# Mutations in an antibody Fv against RatA

The target was the bacterial ribosome association toxin RatA: MPFVKETVYINAPPEKVYDVIADVENFWRFSNLIKSITASGAATYHWIVNVYGIELEWEAKVVENIKPTRFAWESISGVENSGAYILESTKDGTNVIFSMEYHLPNLILEKLAQVVTGGFMEKVASEILANVKKELEVS

The starting Fv, with heavy (HC) and light (LC) chains each numbered sequentially, was: VH: EVQLQESGPSLVKPSQTLSLTCSVTGDSITSATWNWIRKFPGNKLEYMGYIYSKDHAYYNPSLESRISITRDTSKNQYYLQLNSVTTEDTATYFCARVKQKPSFDYWGQGTTLTVSS VL: QAVVTQESALTTSPGETVTLTCRSSTGAIGDDNNANWVQEKPDHLFTGLIGGTSNRIPGVPARFSGSLIGDKAALTITGAQTEDEAIYFCALFYNLDWVFGGGTKLTVL

Predicted starting complex, target first:
């Protein structure tokens, strides 16, 4: 199963970092690819993402919500994915570890290969983490 | 039903700090991004930045060292400060809400600020 | 830094269909640029029309639609009305940030 892991250090307390990450419906601002995230049930969110005209859609349920250290989800329909944010406190800030497993049907993989290059998921995850850092470190 | 209203001085001298207020009714300023945009003479718009929470904001890199956007949730207001102004900061300043898909859905009426001796 | 370009002016007549376009200096505009269209009427009256490329903001008349045409974002007014005379701005989203176009003055004669 394809897997992505990215890390970032954020000079902010883990409680503040967690609040940004766990505010799922407002997470759209960290990536151009996210069209919408809408609450659809108890701890359940409907995601729509568009990658250069290819629409990806899924429902995700939050399965761990342990403030301020661990936020994890599993897809329950649509594009199969699961993952977690793990926050590790330091003296001056927070280490953020993002990991995700995902499975795309071969037809979607073929379409994506026509518009994206290798390392795309790592670049997207790294960019999201950099944008979260940028917002939290504004002085 | 959501309404935004800018207020502040209409005239500021060069090198001073401009300070503007956006008052919001019909929504809580804790539920979206709350933005500042300015319109220069000649119809040029510049995106300035947003406040998301008390400690979480984003600023246009072109303004990075001069701008501060803050909020007071008890008054349901958010604020713009722009330091060391010059005549090039003369513009009409707007507050606006952005929600997902992402959309500028509500705008204030704007307040015109002149920087002049 | 991206430069966003629009027609400076267009003229149409009541009942006609008119299309305004928005182009980016960085390349083709896609769904990921989340183009917005906003209308400015006299006395600085700004109204959001379209967000996320094609999503009509609630309360906006159905004659306004957003799309991608070739490498450009487009706002189409199907059956223009005299009250549609205004300046129309597009804005493109670049992760946290926005870049506005120079605006198109639409005249309805």
């Amino acid at each position: 199963m394809p897997f992505v892991k990215e890390t970032v250090y954020i000079n902010a307390p883990p409680e503040k970092v967690y609040d940004v990450i766990a505010d799922v419906e407002n997470f759209w601002r960290f990536s151009n690819l996210i069209k919408s995230i809408t609450a659809s049930g108890a701890a359940t969110y409907h995601w729509i993402v568009n990658v250069y005209g290819i629409e990806l859609e899924w429902e995700a349920k939050v399965v761990e919500n342990i403030k301020p250290t661990r936020f994890a989800w599993e897809s329950i329909s649509g594009v199969e994915n699961s993952g977690a944010y793990i926050l590790e406190s330091t003296k001056d800030g927070t280490n953020v570890i993002f990991s995700m497993e995902y499975h795309l049907p071969n037809l979607i993989l073929e379409k994506l290969a026509q518009v994206v290059t290798g390392g795309f998921m790592e670049k997207v995850a790294s960019e999201i983490l950099a944008n979260v850092k940028k917002e939290l470190e504004v002085s | 039903e959501v309404q935004l209203q800018e207020s502040g001085p209409s005239l500021v001298k060069p090198s001073q700090t401009l300070s503007l207020t956006c008052s919001v009714t019909g929504d809580s300023i804790t539920s979206a991004t709350w933005n500042w945009i300015r319109k220069f003479p000649g119809n040029k718009l510049e995106y300035m930045g947003y406040i998301y929470s008390k400690d979480h904001a984003y600023y246009n890199p072109s303004l990075e060292s001069r701008i501060s956007i803050t909020r007071d949730t008890s008054k349901n207001q958010y604020y713009l400060q722009l330091n060391s102004v010059t005549t090039e900061d003369t513009a009409t300043y707007f507050c606006a809400r952005v929600k997902q898909k992402p959309s500028f859905d509500y705008w204030g009426q704007g307040t015109t600020l002149t920087v002049s001796s | 830094q991206a430069v966003v370009t629009q027609e400076s002016a267009l003229t149409t007549s009541p009942g006609e269909t008119v299309t305004l376009t928005c182009r980016s200096s960085t390349g083709a505009i896609g769904d990921d640029n989340n183009a917005n269209w906003v209308q400015e009427k006299p006395d600085h009256l700004f109204t959001g029309l379209i967000g996320g490329t094609s999503n009509r903001i609630p309360g906006v008349p159905a004659r306004f639609s957003g799309s991608l045409i070739g490498d450009k974002a487009a706002l189409t007014i199907t059956g223009a009305q005299t009250e549609d005379e205004a300046i129309y701005f597009c804005a493109l989203f670049y992760n946290l940030d926005w870049v506005f176009g120079g605006g198109t003055k639409l005249t309805v004669l």

All structures and outcomes were computed, not measured in an assay.

## HC CDR3 and the LC loops

The first mutant carried HC Q100N. The original glutamine lay against RatA W28, S36 and I37 and hydrogen-bonded to the I37 backbone. The prediction classed this mutant as strongly affinity-reducing, and the starting design remained the current lead. No reliable complex emerged; in this background, the shorter amide may have been unable to reach its partners.

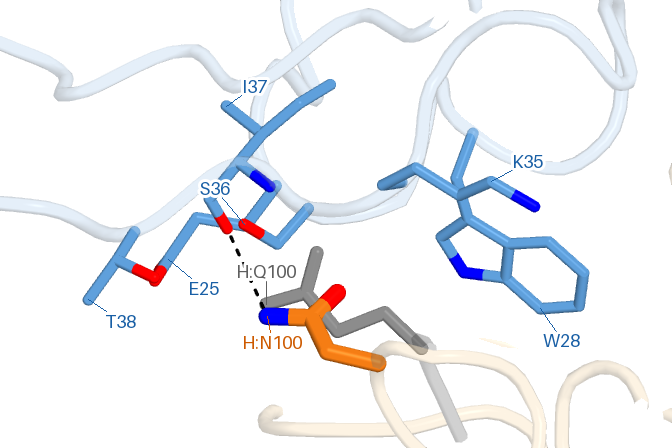
HC Q100N near RatA W28, S36 and I37, with the old side chain gray, the new one orange and target residues blue. Each close-up shows one of several predicted models, with close polar atoms joined by dashes; the discussion ignores those that don't recur across predictions.

LC T53Q and LC F93L were tried together. The CDR2 threonine grazed RatA K35, while the CDR3 phenylalanine rested on RatA W28, R29 and N32, its backbone bonding to N32. The predicted outcome for engagement was a large loss. The mutant could not be placed with confidence, and neither mutation could be singled out.

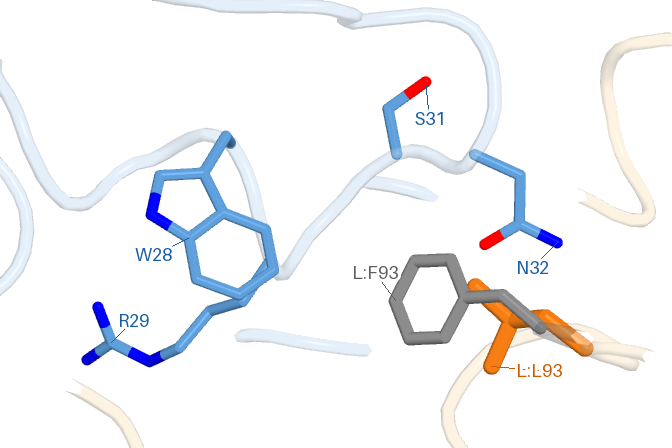
LC F93L beside RatA W28, R29 and N32.

LC D31S replaced a CDR1 aspartate that leaned on RatA N50 and bonded through its backbone to RatA K35. Relative to the current lead, it weakened the modelled interaction. Serine hydrogen-bonded to N50, which apparently did not make up for the lost packing and K35 bond.

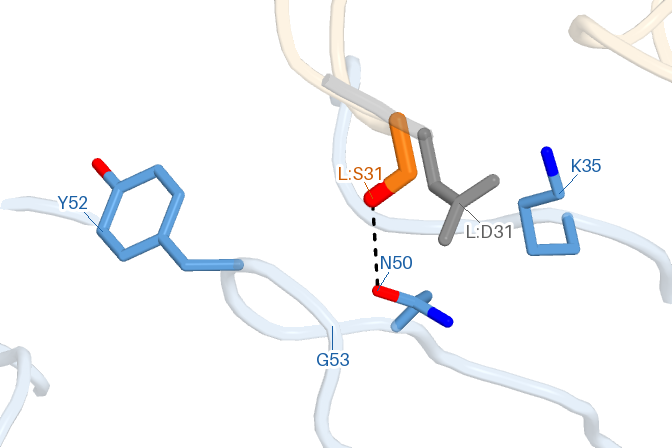
LC D31S with RatA K35, N50 and Y52.

LC T53I changed only the threonine at the edge of RatA K35. It was predicted to be strongly affinity-reducing and gave no dependable binding geometry. So slight an original contact did not explain the size of the loss.

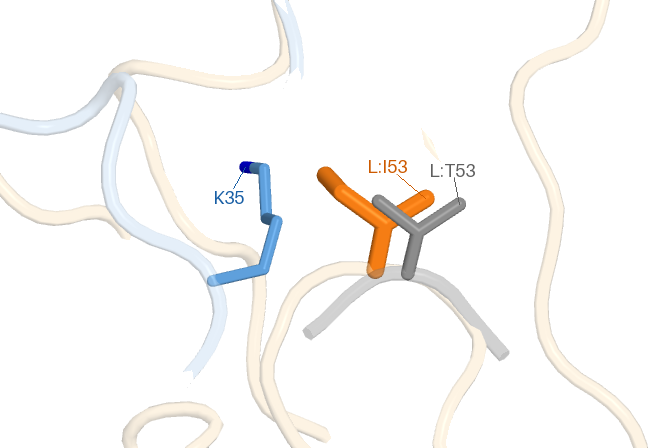
LC T53I next to RatA K35.

## HC CDR2 with LC CDR1 and CDR3

HC Y59G removed a tyrosine side chain that sat against RatA V138. The computed outcome for engagement was a loss. Glycine held no stable contact, HC H56 left RatA K16, and LC D31 lost its bond to RatA K35. These wider changes suggested that the missing ring or a looser backbone had shifted the Fv.

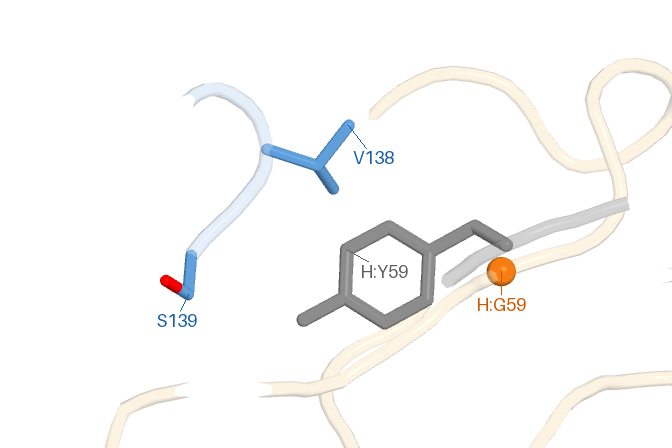
HC Y59G near RatA V138 and S139.

HC D55E was paired with LC N34Y. The aspartate formed a salt bridge with RatA K16, and the asparagine hydrogen-bonded to RatA K35 and the N32 backbone. The predicted interaction was much weaker than the current lead's, with no trustworthy arrangement of the complex. Tyrosine may have been too bulky for the asparagine's polar niche, although its effect was not isolated.

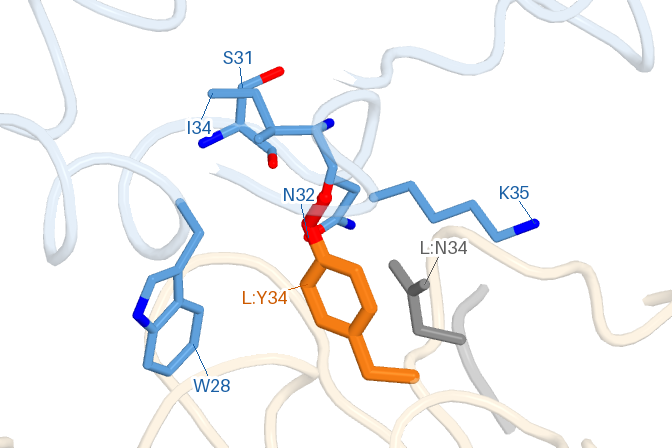
LC N34Y among RatA N32, I34 and K35.

Another mutant combined HC H56Y and LC L96V. The histidine touched RatA K16, V20, E135 and L136; the leucine touched RatA R29, F30 and N131 and shared a backbone hydrogen bond with R29. The computed classification was strongly affinity-reducing. With the placement uncertain, either the larger ring or the shorter, branched valine could have been responsible.

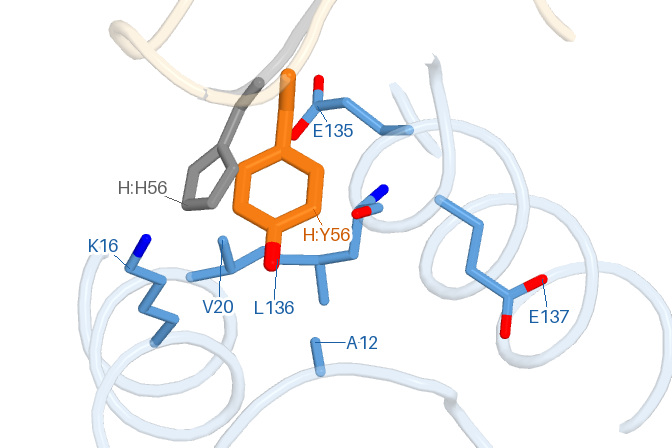
HC H56Y, superimposed on the earlier design's pose, with RatA K16, V20, E135 and L136.

HC Y58N and LC N33K replaced a tyrosine lying against RatA K134 and an asparagine that only brushed RatA N32. The outcome for modelled engagement was a large loss, and no convincing complex formed. Lost aromatic packing and an added positive charge were both plausible causes.

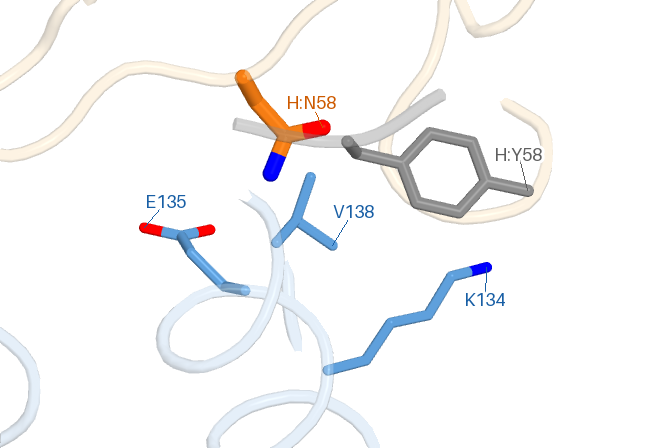
HC Y58N beside RatA K134, E135 and V138.

## The CDR3 loops and HC Y50

HC K101S shortened a lysine that contacted RatA S36 and shared a backbone hydrogen bond with RatA K35. It made the predicted interaction stronger, and this mutant became the current lead. Serine kept the backbone bond but gave up the S36 packing. Removing a positive charge near K35 may have eased repulsion.

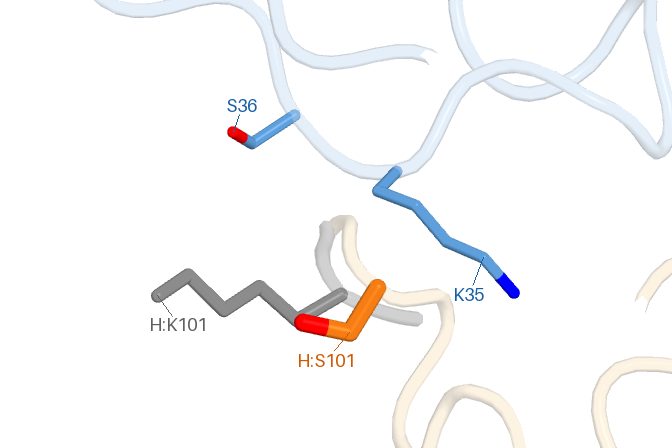
HC K101S with RatA K35 and S36.

HC Y50F and LC F93L were made on that background. The tyrosine touched and hydrogen-bonded to RatA E135, and the phenylalanine lay against RatA R29 and N32. The pair was predicted to be strongly affinity-reducing. New contacts could not be read reliably, but the loss of the HC hydroxyl, the LC ring or both could have mattered.

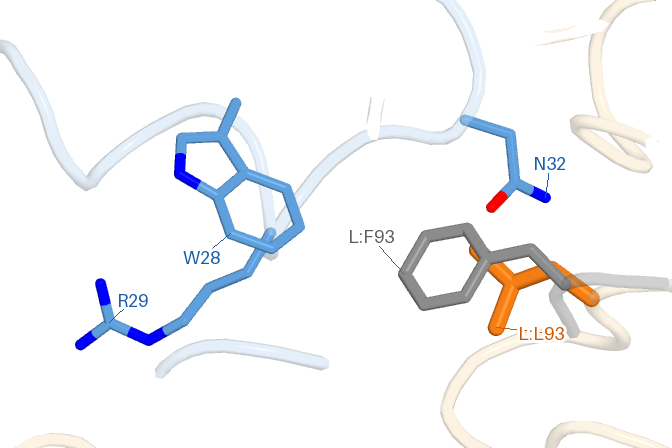
LC F93L, overlaid on the earlier design's pose, near RatA W28, R29 and N32.

LC F93Y added a hydroxyl to the same ring beside RatA R29 and N32. The predicted outcome for engagement was an improvement, and the mutation was carried forward. Tyrosine hydrogen-bonded to the R29 backbone, and neighbouring LC Y94 settled against N32. The gain probably came from adding a polar anchor while keeping an aromatic ring.

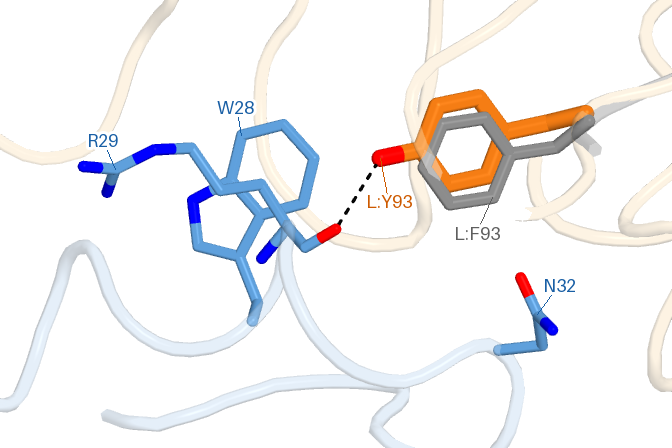
LC F93Y facing RatA W28, R29 and N32.

## HC CDR1 and CDR2 against the RatA helices

HC T33V and HC H56F altered a threonine on RatA W28 and a histidine on RatA V20 and E135. Relative to the current lead, they weakened the computed interaction. Valine stayed on W28, and phenylalanine extended the histidine's contacts to RatA D19 and L136. RatA N32 gained a bond to the LC D32 backbone but lost its LC Y94 contact and a bond to LC N95, which may have outweighed the added packing.

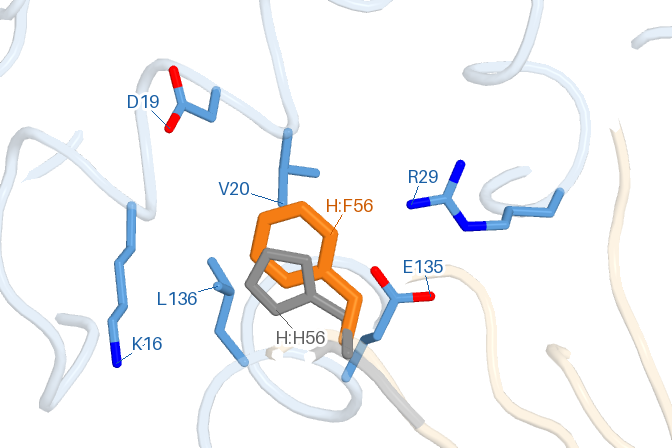
HC H56F with RatA D19, V20, E135 and L136.

HC H56F was then combined with HC Y52S. The histidine again started on RatA V20 and E135, while the tyrosine covered RatA D23, N26 and R29 and hydrogen-bonded to D23. The prediction classed this mutant as affinity-enhancing, making it the current lead.

Phenylalanine contacted RatA K16, V20, E135 and L136, whereas the new serine only skimmed R29 and E135. HC S53 now bonded to RatA D23 and N26, and HC K54 touched D23, although LC Y94 left RatA N32. Removing the bulky tyrosine may have let the loop sit closer, but HC Y52S was never tested alone.

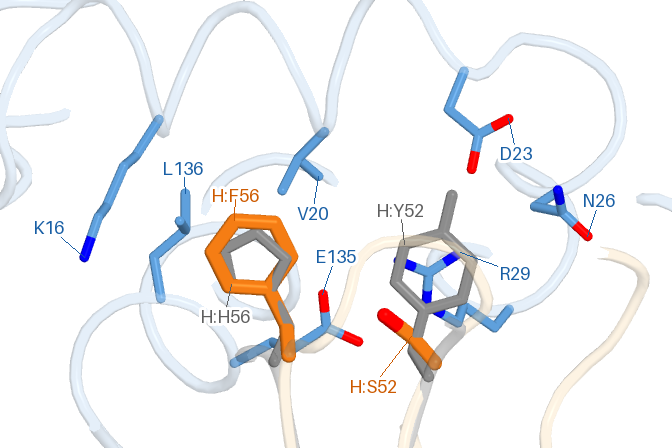
HC H56F and HC Y52S near RatA V20, D23, N26, R29, E135 and L136.

## The loops around RatA W28, N32 and K35

HC Q100N returned alongside LC Y94D. The glutamine still met RatA W28, S36 and I37, bonding to the I37 backbone; the tyrosine had no consistent partner. The computed outcome for engagement was an improvement, and both mutations entered the current lead.

Asparagine hydrogen-bonded to RatA E25 and held the I37 backbone through both its side chain and main chain, while aspartate bonded to RatA N32. HC S101 traded its RatA K35 bond for contact with S36, HC P102 reached RatA K35, and LC Y93 reached RatA W28. Since HC Q100N alone had fared poorly at the start, this network probably depended on LC Y94D or the intervening mutations.

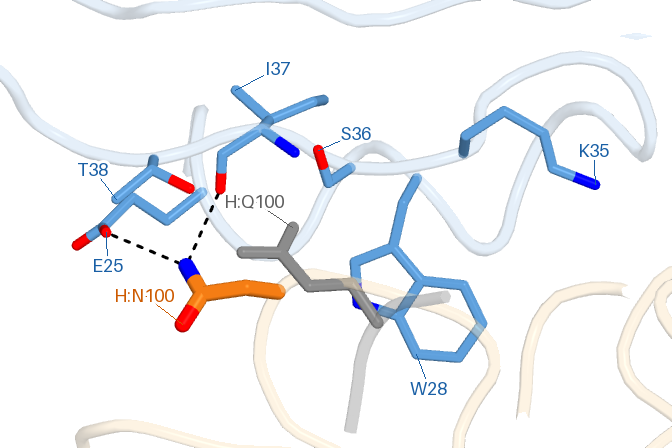
HC Q100N with RatA E25, W28, S36 and I37.

HC V98G and LC G52E replaced a valine resting on RatA W28 and a glycine whose backbone bonded to RatA K35. The predicted interaction was about as strong as the current lead's, so neither was kept. The new glycine scarcely reached W28, and glutamate lay against K35. HC Y50 gained a bond to RatA R29, and LC D32 moved from RatA N32 to Y52. HC Y58 left RatA K134, and LC D31 lost a salt bridge to RatA K35. Gains and losses seemed to cancel.

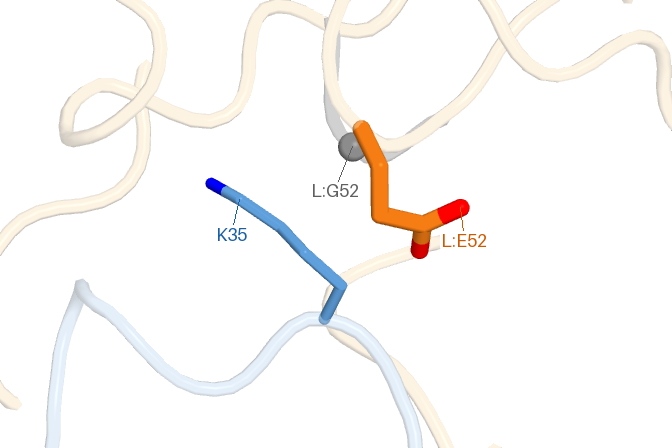
LC G52E beside RatA K35.

HC S101G came with LC D31T. The serine touched RatA S36; the aspartate touched RatA N50 and held K35 by a backbone bond and a salt bridge. The modelled classification was roughly affinity-neutral, leaving the current lead unchanged. Glycine made only glancing contacts, and LC D32 again moved from RatA N32 to Y52. Threonine kept the K35 backbone bond and N50 packing, and its added hydrogen bond to N50 perhaps offset the missing salt bridge.

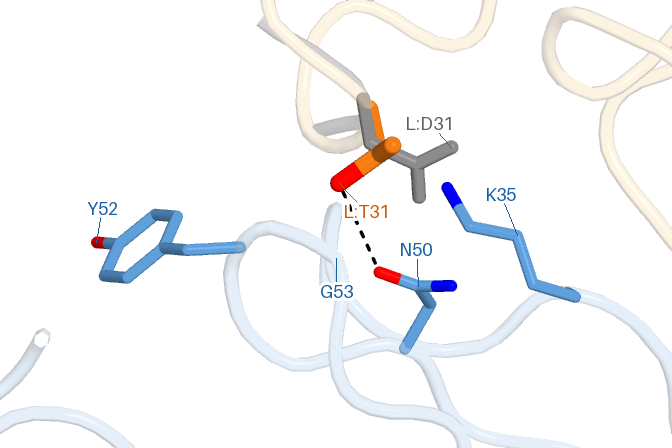
LC D31T near RatA K35, N50 and Y52.

HC S53Q and HC N100I changed a serine bonded to RatA D23 and N26 and an asparagine bonded to RatA E25 and the I37 backbone. Compared with the current lead, they made the predicted interaction weaker. Glutamine held only N26, and isoleucine lay against RatA W28, K35 and S36. HC T33 and LC D32 gained contacts, while HC S101, HC P102 and LC G52 lost some. Nonpolar packing apparently could not replace the lost hydrogen bonds.

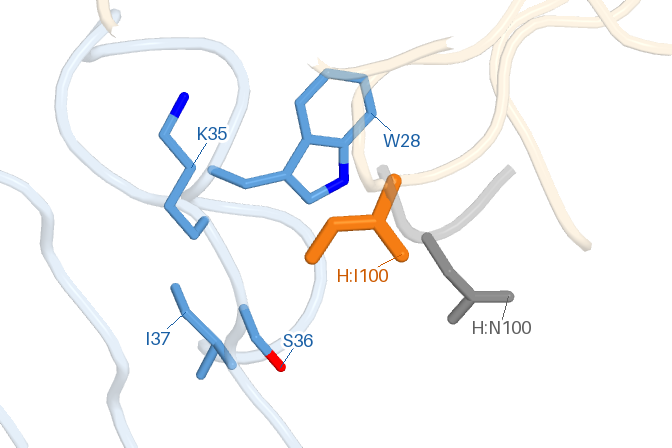
HC N100I, with the old binder superimposed on the new pose, near RatA W28, K35, S36 and I37.

## The whole interface

The best design carried HC Y52S, H56F, Q100N and K101S with LC F93Y and Y94D. It had a confidently modelled interface and was predicted to engage RatA far better than the starting Fv.

Its sequence was: VH: EVQLQESGPSLVKPSQTLSLTCSVTGDSITSATWNWIRKFPGNKLEYMGYISSKDFAYYNPSLESRISITRDTSKNQYYLQLNSVTTEDTATYFCARVKNSPSFDYWGQGTTLTVSS VL: QAVVTQESALTTSPGETVTLTCRSSTGAIGDDNNANWVQEKPDHLFTGLIGGTSNRIPGVPARFSGSLIGDKAALTITGAQTEDEAIYFCALYDNLDWVFGGGTKLTVL

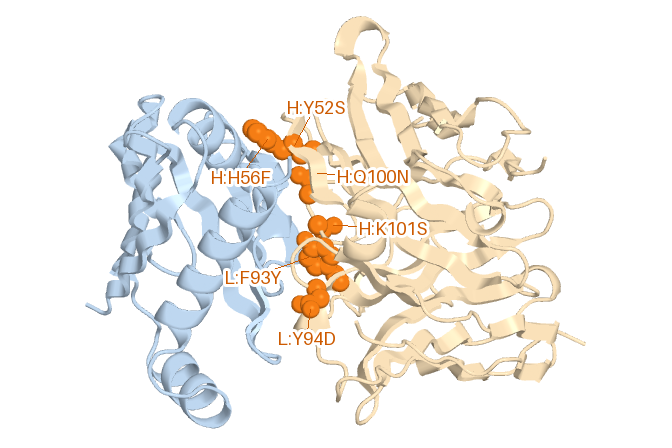
The final complex, with RatA pale blue, the Fv pale orange and side chains that differ from the start as orange spheres.

Against the RatA helices, the predictions favored phenylalanine at HC 56, over RatA V20 and L136, when paired with a small serine at HC 52. Nearby, HC S53 bonded to RatA D23 and N26, and tyrosines at HC 50, 58 and 59 met RatA E135, K134 and V138. Along the RatA K35–I37 strand, they favored a hydrogen-bonding amide at HC 100 and a small, uncharged residue at HC 101. Around RatA R29 and N32, they favored tyrosine at LC 93 and, together with HC N100, aspartate at LC 94. Polar LC D31 and LC N34 held RatA K35, and LC L96 supplied nonpolar packing on RatA F30.

The predictions disfavored HC Y59G, LC D31S and LC T53I individually. Evidence against leucine at LC 93, tyrosine at LC 34 or HC 56, and isoleucine at HC 100 came only from double mutants. HC H56F and HC Q100N each appeared in both a predicted gain and a predicted loss, so their value was best judged together with the surrounding mutations.